Biochemist: This site on the KTSC domain-containing protein mixes charged and polar loop residues with aromatic and aliphatic side chains on strands and helices. A binder has to cover the greasy parts without leaving polar groups stranded away from water. Our starting point is an antibody Fv.

The target sequence is: MSADFNRTLCARTIGTKTDMQPYRNLSGKSGVAAFEIGDDFVKVLFRDNPRVYVYSTPPIAIAKIEQMKGLALVGRGLATFISRNSDVRAGFS

The starting Fv is: VH: EVQLVQSGAEVKKPGASVKVSCKASGYNFADSTMYWVRQAPGQGLEWIGEIQIGIGQTNFNEKFKSRATLTVDTSTSTAYLELSSLRSEDTAVYYCARSGYDQYWGQGTLVTVSS VL: DIQMTQSPSSLSASVGDRVTITCKASQNIDDYLAWFQQKPGKAPKGLIYSASNLQSGVPSRFSGSGSGTDFTLTISSLQPEDFATYYCQQYNSRQITFGQGTKVEIK

Co-folded model of the target and the binder:
């Protein structure tokens, strides 16, 4: 079952969803599994949760969305950034 | 095995608050998402809100946003729903549920609001 | 908010029948749809996530299909223990919503 769960997660990040890609998780401790970057958004898939969270401008400030794109691509600090920015947490969809 | 065990039934007067607990075991609580649903007698399911525990992100049904508070205690793996300014129409069974590819639900907590 | 409309509201069927329940979303939800079963006096139980993926321990007679706005839950051969109310839930949008439920009664 754990393998089926992990396989299903991989299929969702690679298969039927647009440009979702695996989060590198350089710390090894992040709950972020995958992300997708668009012109005005970052989509985030968390471990063990099939719901995709969308952070976009608007309502989130452009600068913060750009920071999130950078952190997603690097693979470190994305979850911490969301955790420390109440306007980002309040603005997801 | 995943288990969600909720606090016992409550009887409240209008205007009071209630705090329902949900103790989790059998999985990584700190990296999970918990959501809350209620069901009034003879009615369907109504989503109250969720908390993504790892990042402290909450999201509420707009109907409850001004009166509902979701908190957690990671040291005891326990989630809490607090609902304030209770009315008789808040009488319902309240459920916690863990989001996931396999969904798990608590046994429910009956909250009765009557004068 | 995305409204979820289930059909029928209730049905009666015999053991062994094929049962089909539909769920329609007021707007596109891709495949972000779950199905739940609730027996009287009990908490809901998850059946399907992402429109078509069976949860662990759910009998193979249950299946789900659909994407976009139209979704179907199918029980291929109804069993006595399948007497319950079934709910769909969308989790595509910030405001999570359930269908109104479909009560399945065994003749």
């Amino acid at each position: 079952m754990s393998a089926d769960f992990n396989r299903t997660l991989c299929a969702r990040t690679i298969g039927t969803k647009t440009d979702m890609q695996p989060y590198r998780n350089l710390s090894g401790k992040s709950g972020v599994a995958a992300f997708e970057i668009g012109d005005d958004f970052v989509k985030v898939l968390f471990r063990d949760n099939p719901r995709v969270y969308v952070y976009s401008t608007p309502p989130i400030a452009i600068a913060k969305i750009e920071q999130m794109k950078g952190l997603a691509l690097v693979g470190r600090g994305l979850a911490t950034f969301i955790s420390r920015n109440s306007d980002v947490r309040a603005g997801f969809s | 095995e995943v288990q969600l065990v909720q606090s016992g039934a409550e009887v409240k007067k209008p205007g009071a608050s209630v705090k329902v607990s949900c103790k989790a075991s059998g999985y990584n609580f700190a990296d999970s998402t918990m959501y809350w649903v209620r069901q009034a007698p003879g009615q369907g399911l109504e989503w109250i809100g969720e908390i993504q525990i790892g990042i402290g992100q909450t999201n509420f049904n707009e109907k409850f946003k001004s009166r509902a508070t979701l908190t957690v205690d990671t040291s005891t793996s326990t989630a809490y729903l607090e609902l304030s300014s209770l009315r008789s129409e808040d009488t319902a069974v309240y459920y916690c549920a863990r989001s996931g590819y396999d969904q798990y639900w608590g046994q429910g907590t009956l909250v009765t609001v009557s004068s | 908010d995305i409204q979820m409309t289930q059909s029928p509201s209730s049905l009666s069927a015999s053991v062994g029948d094929r049962v089909t329940i539909t769920c329609k979303a007021s707007q596109n939800i891709d495949d972000y749809l779950a199905w739940f079963q609730q027996k009287p006096g009990k908490a809901p139980k998850g059946l399907i996530y992402s429109a078509s993926n069976l949860q662990s321990g759910v009998p193979s007679r249950f299946s789900g299909s659909g994407s976009g706005t139209d979704f179907t839950l199918t029980i291929s051969s109804l069993q006595p223990e399948d007497f319950a109310t079934y709910y769909c839930q969308q989790y595509n949008s910030r405001q999570i919503t359930f269908g109104q439920g479909t009560k399945v009664e065994i003749k």

Structural biologist: Every structure and outcome here is computed, and none is measured. Numbering runs sequentially along each chain. Binder residues carry VH or VL, and all others are the target's. Each mutant is built on the best design so far, the incumbent, and compared with it.

Biochemist: Tell me whether VL I96Y, in CDR-L3, gains or loses affinity for the target.

Structural biologist: It is predicted to gain affinity, and becomes the incumbent. VL Ile96 only packs against the target's loop residue Arg51, whereas tyrosine both packs and hydrogen-bonds to it. The backbones of VL Tyr91 and VL Asn92 also pick up hydrogen bonds to Arg51. The salt bridge from VH Glu50 to that arginine is lost, as is the packing of VL Arg94 on Ser93. Tyrosine plausibly suits arginine by offering a broad face to lie against and a hydroxyl for the polar end.

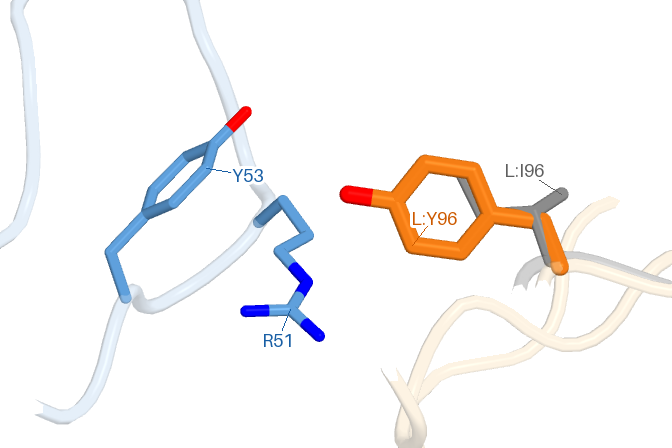
VL I96Y beside target Arg51 and Tyr53, with the old side chain gray, the new one orange and target residues blue. Throughout, dashed lines are the polar contacts of just the one model drawn; the discussion ignores those that don't recur across predictions.

Biochemist: With VH Y101I, in CDR-H3, does the binder become less sticky toward the target?

Structural biologist: Yes, it is predicted to be less sticky. VH Tyr101 spreads over Arg12, Thr13, Asp48, Asn49 and Pro50, and hydrogen-bonds to the backbone of Arg12 and Thr13. Isoleucine keeps Thr13, Asp48 and Pro50, but gives up Arg12, Asn49 and the side-chain hydrogen bonds. A new backbone hydrogen bond with Asp48 and packing of VL Tyr49 on Pro50 do not make up for that. This polar surface seems to favor tyrosine's reach and hydroxyl.

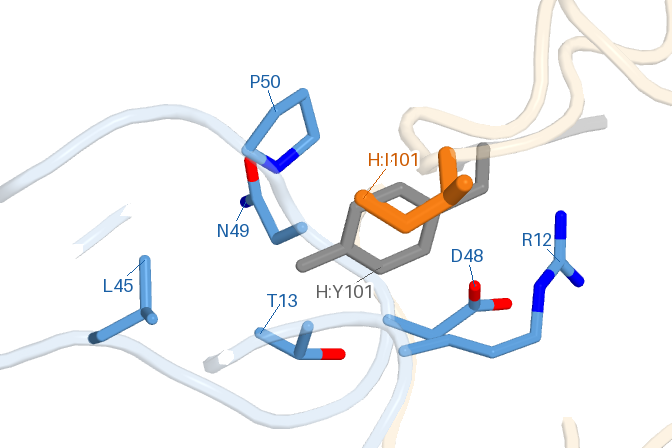
VH Y101I with target Arg12, Thr13, Leu45, Asp48, Asn49 and Pro50.

Biochemist: Should VH G100A, next door, be considered a downgrade from the incumbent?

Structural biologist: Yes, a large predicted downgrade. VH Gly100 only grazes Asp48, Asn49 and Pro50, and alanine makes no lasting contact. Contacts shift elsewhere: some appear, but VH Tyr101 leaves Arg12, and backbone hydrogen bonds from VH Gly56 to Arg89 and from VL Asn92 to Arg51 disappear. My inference is that CDR-H3 needs glycine's small size or backbone freedom to sit properly against the target.

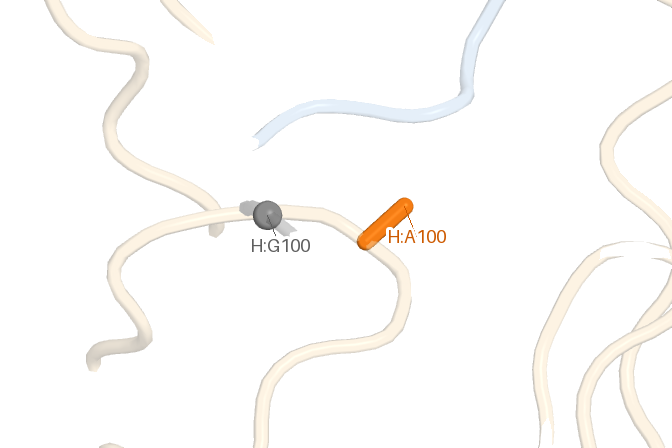
VH G100A, with the old binder laid onto the new pose and no target residue close enough to be drawn.

Biochemist: How would binding shift if the binder took on VL Y96N?

Structural biologist: It would likely weaken, according to the prediction. Asparagine hardly reaches Arg51, so tyrosine's packing and hydrogen bond both go, along with the backbone bond from VL Asn92. The VH Glu50 salt bridge returns and VH Gln57 gains contacts, without rescuing the mutant. Taken with isoleucine, this suggests that neither greasiness nor polarity alone matches a long side chain offering both. VL Tyr96 stays.

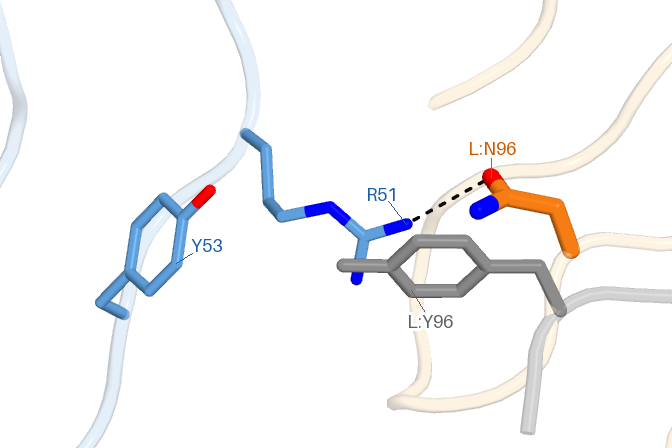
VL Y96N near target Arg51 and Tyr53.

Biochemist: Does VH N59V, in CDR-H2, gain or lose affinity?

Structural biologist: It loses affinity in the prediction. Asparagine and valine both pack against Phe92, so the local contacts do not explain the drop. Farther off, VH Tyr101 loses Arg12 and VL Asn92 loses its bond to Arg51, which may reflect a small change in how the Fv sits. An aromatic neighbor does not guarantee that a greasier residue helps.

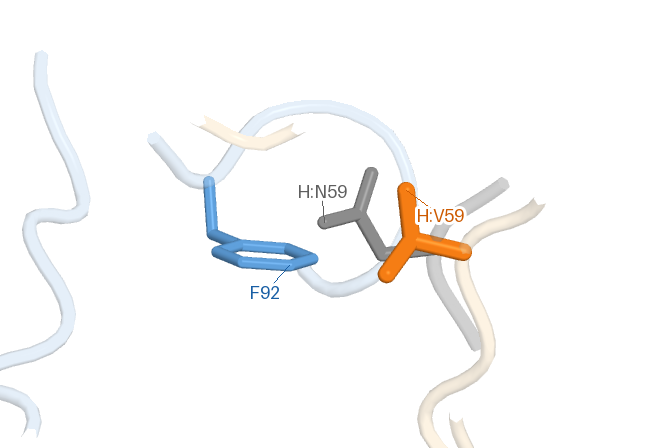
VH N59V against target Phe92.

Biochemist: Does VH T33S, in CDR-H1, make the binder less sticky?

Structural biologist: No, it is predicted to be about equally sticky, so the incumbent stands. VH Thr33 hydrogen-bonds to Asn49, while serine merely brushes Asn49 and Tyr53. Meanwhile VH Arg98 gains a salt bridge with Asp48, and VL Tyr49 settles on Pro50. Either those gains offset the loss or the threonine's bond is worth little.

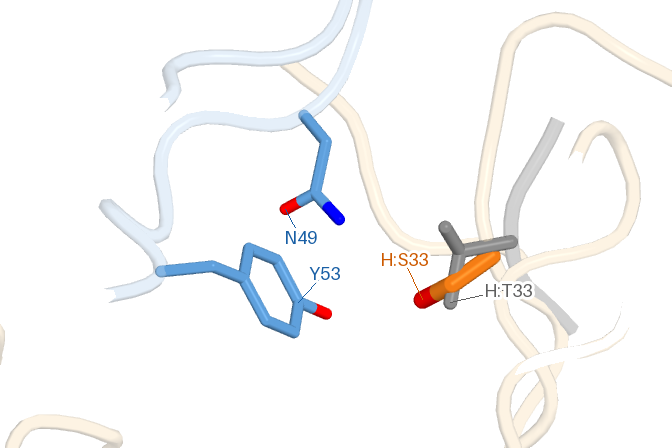
VH T33S beside target Asn49 and Tyr53.

Biochemist: Is VL Y32G, in CDR-L1, a downgrade from the incumbent?

Structural biologist: Yes, a predicted downgrade. VL Tyr32 rests against Lys17 and Val52, and glycine has no side chain to replace it. VH Tyr101 gains a hydrogen bond to the Asn49 backbone and VL Tyr49 packs on Pro50, but the ring's cover of the valine and the lysine's hydrocarbon stem appears to matter more.

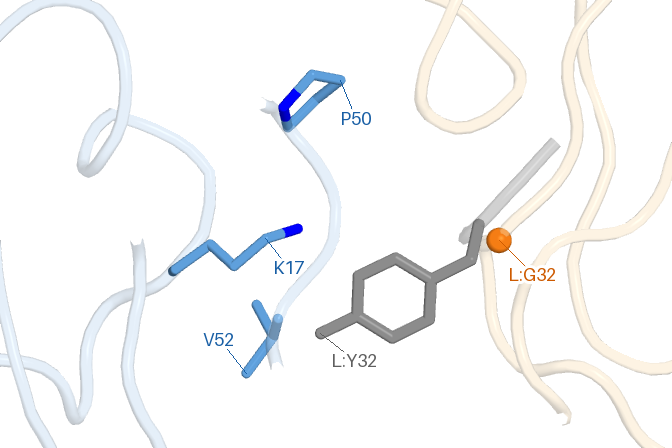
VL Y32G with target Lys17, Pro50 and Val52.

Biochemist: What would happen to binding with VH Q57F, in CDR-H2?

Structural biologist: It is expected to weaken greatly. VH Gln57 hydrogen-bonds to the strand residue Tyr55 and packs against Tyr55, Arg89 and Phe92. The mutant yields no trustworthy model of the complex, so I cannot describe its contacts. Phenylalanine cannot make that hydrogen bond, and its rigid ring may not fit where a slender glutamine does, but both explanations are inferences.

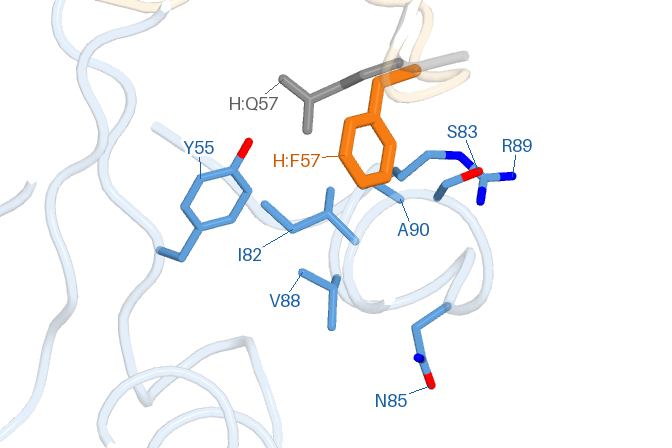
VH Q57F laid onto the earlier design's pose, with target Tyr55, Ile82, Ser83, Asn85, Val88, Arg89 and Ala90.

Biochemist: Tell me whether VH I55V, in the same loop, gains or loses affinity.

Structural biologist: It gains predicted affinity and takes over as the incumbent. VH Ile55 sits against a largely hydrophobic patch formed by Phe46 on a strand and Ala79, Ile82 and Ser83 on a helix. Valine, one carbon smaller, keeps all but Ser83, and VH Asp31 now packs on Gly31. The contacts alone do not settle why this helps. Perhaps valine fills the greasy part without crowding the polar serine.

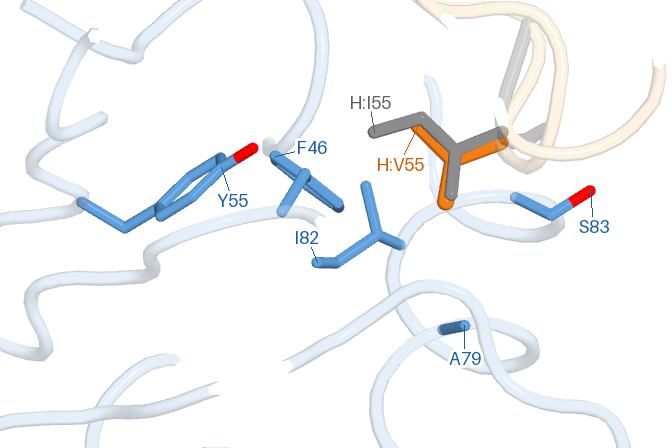
VH I55V among target Phe46, Tyr55, Ala79, Ile82 and Ser83.

Biochemist: With VL D31E, in CDR-L1, does the binder become less sticky?

Structural biologist: Yes, the prediction makes it less sticky. VL Asp31 only skims Lys17, and the longer glutamate reaches it to form a salt bridge, so the contacts would suggest the opposite. An exposed ion pair may simply repay too little for shedding water and fixing flexible side chains in place.

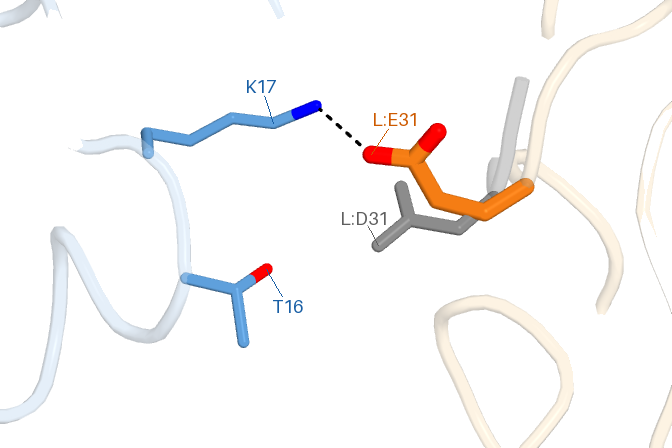
VL D31E near target Thr16 and Lys17.

Biochemist: Should VH Q52I, in CDR-H2, count as a downgrade?

Structural biologist: No, it is a predicted upgrade and the new incumbent. VH Gln52 packs against Phe46 with no hydrogen bond to the target for its amide. Isoleucine keeps Phe46 and adds Tyr53. These aromatic strand residues probably prefer a branched hydrocarbon to a polar group with no partner. Compare VH Gln57, whose amide does have a partner on the target.

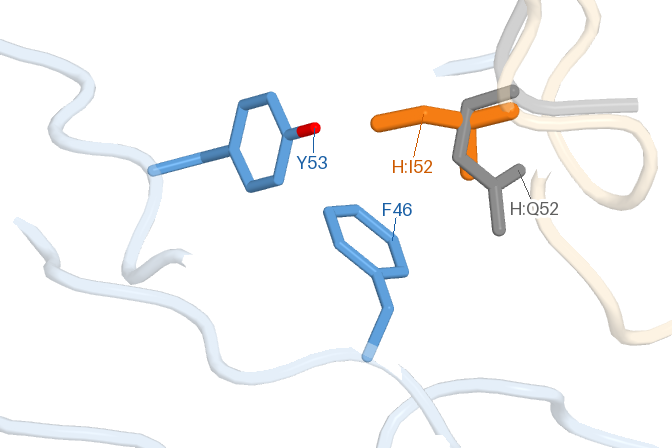
VH Q52I against target Phe46 and Tyr53.

Biochemist: How would binding shift with VL Y91W, in CDR-L3?

Structural biologist: It would probably not shift in the model, and VL Tyr91 stays. Both rings pack against Pro50 and Arg51, and both residues hydrogen-bond to Arg51 through their backbone. An aromatic face seems sufficient, and the larger ring finds nothing extra.

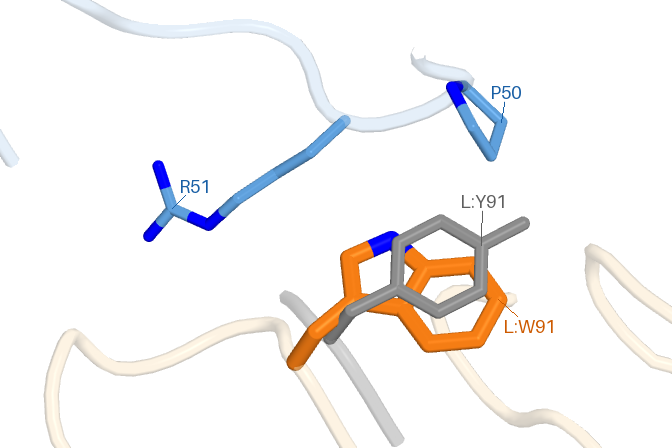
VL Y91W beside target Pro50 and Arg51.

Biochemist: Does VL D31V gain or lose affinity?

Structural biologist: It is predicted to lose affinity. In this incumbent VL Asp31 lightly touches Thr16, while valine holds no contact. Across the interface, VH Glu50 trades packing on Tyr53 for a hydrogen bond to Asn49, and VH Val55 trades Ala79 for a backbone bond to Ser83, among other shifts. None clearly explains the loss. Since glutamate also fares worse, charge alone is not the answer, and the short aspartate may suit the loop itself.

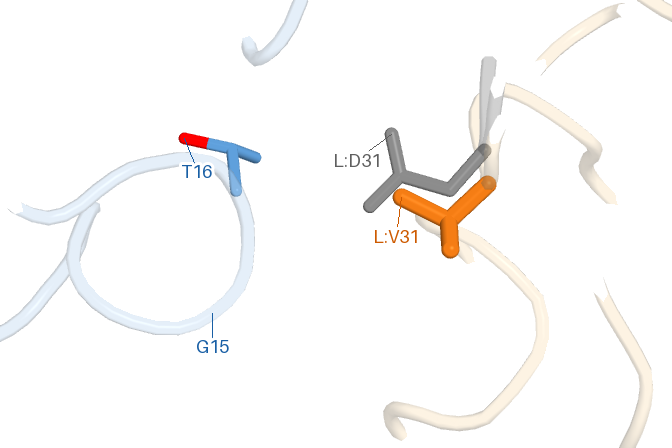
VL D31V near target Gly15 and Thr16.

Biochemist: Is the binder less sticky with VL N92D, in CDR-L3?

Structural biologist: No, the computed stickiness is about the same, and the incumbent is kept. Both residues hydrogen-bond to Arg51 through their backbone. The side chain seems to play little part, and the added negative charge forms no salt bridge with the target.

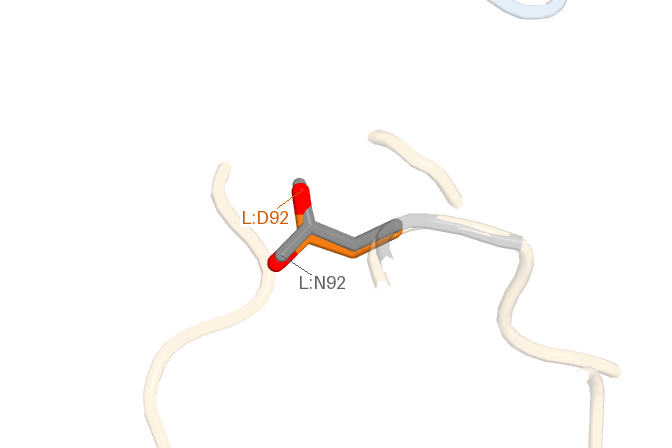
VL N92D, with no target residue close enough to be drawn.

Biochemist: Is VL Y49I, in the framework, a downgrade from the incumbent?

Structural biologist: No, it is predicted to be essentially a lateral move, and is not carried forward. VL Tyr49 only just touches Thr13 and Pro50, while isoleucine packs against Pro50. Firmer contact at this margin apparently adds little.

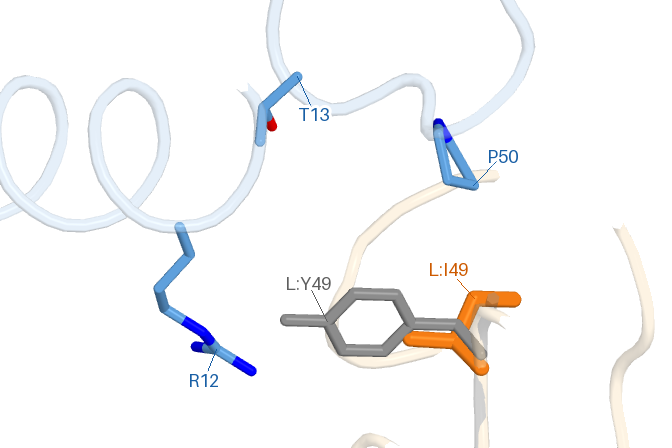
VL Y49I with target Arg12, Thr13 and Pro50.

Biochemist: Which design comes out best overall?

Structural biologist: The one combining VH Q52I/I55V with VL I96Y. It is predicted to bind far better than the starting Fv, and its interface is modelled with confidence.

Its sequence is: VH: EVQLVQSGAEVKKPGASVKVSCKASGYNFADSTMYWVRQAPGQGLEWIGEIIIGVGQTNFNEKFKSRATLTVDTSTSTAYLELSSLRSEDTAVYYCARSGYDQYWGQGTLVTVSS VL: DIQMTQSPSSLSASVGDRVTITCKASQNIDDYLAWFQQKPGKAPKGLIYSASNLQSGVPSRFSGSGSGTDFTLTISSLQPEDFATYYCQQYNSRQYTFGQGTKVEIK

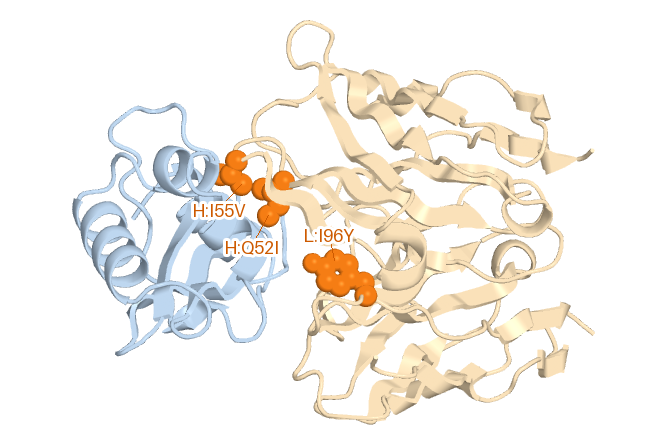
The whole final complex, with the target pale blue, the binder pale orange and the side chains that differ from the start as orange spheres.

Biochemist: So what does this target want from a binder?

Structural biologist: The predictions favor compact, branched hydrocarbons on the hydrophobic patch: VH Ile52 against Phe46 and Tyr53, and VH Val55 against Phe46, Ala79 and Ile82. Beside them they favor VH Gln57, hydrogen-bonded to Tyr55, and VH Asn59 on Phe92.

For the loop from Asp48 to Val52, they favor aromatic cover with polar partners. VL Tyr96 packs on and hydrogen-bonds to Arg51, supported by the backbone of VL Tyr91 and VL Asn92. VL Tyr32 covers Val52, and VH Tyr101 covers Asp48 and Pro50, next to a glycine at VH 100. The tested swaps at VH 33, VL 49, VL 91 and VL 92 make little predicted difference.

Above all, the predictions argue against even a methyl group at VH 100 or a phenylalanine at VH 57. They also disfavor shrinking the tyrosines at VH 101, VL 32 and VL 96, putting valine at VH 59, and replacing VL Asp31 with valine or with glutamate, even though the latter adds a salt bridge.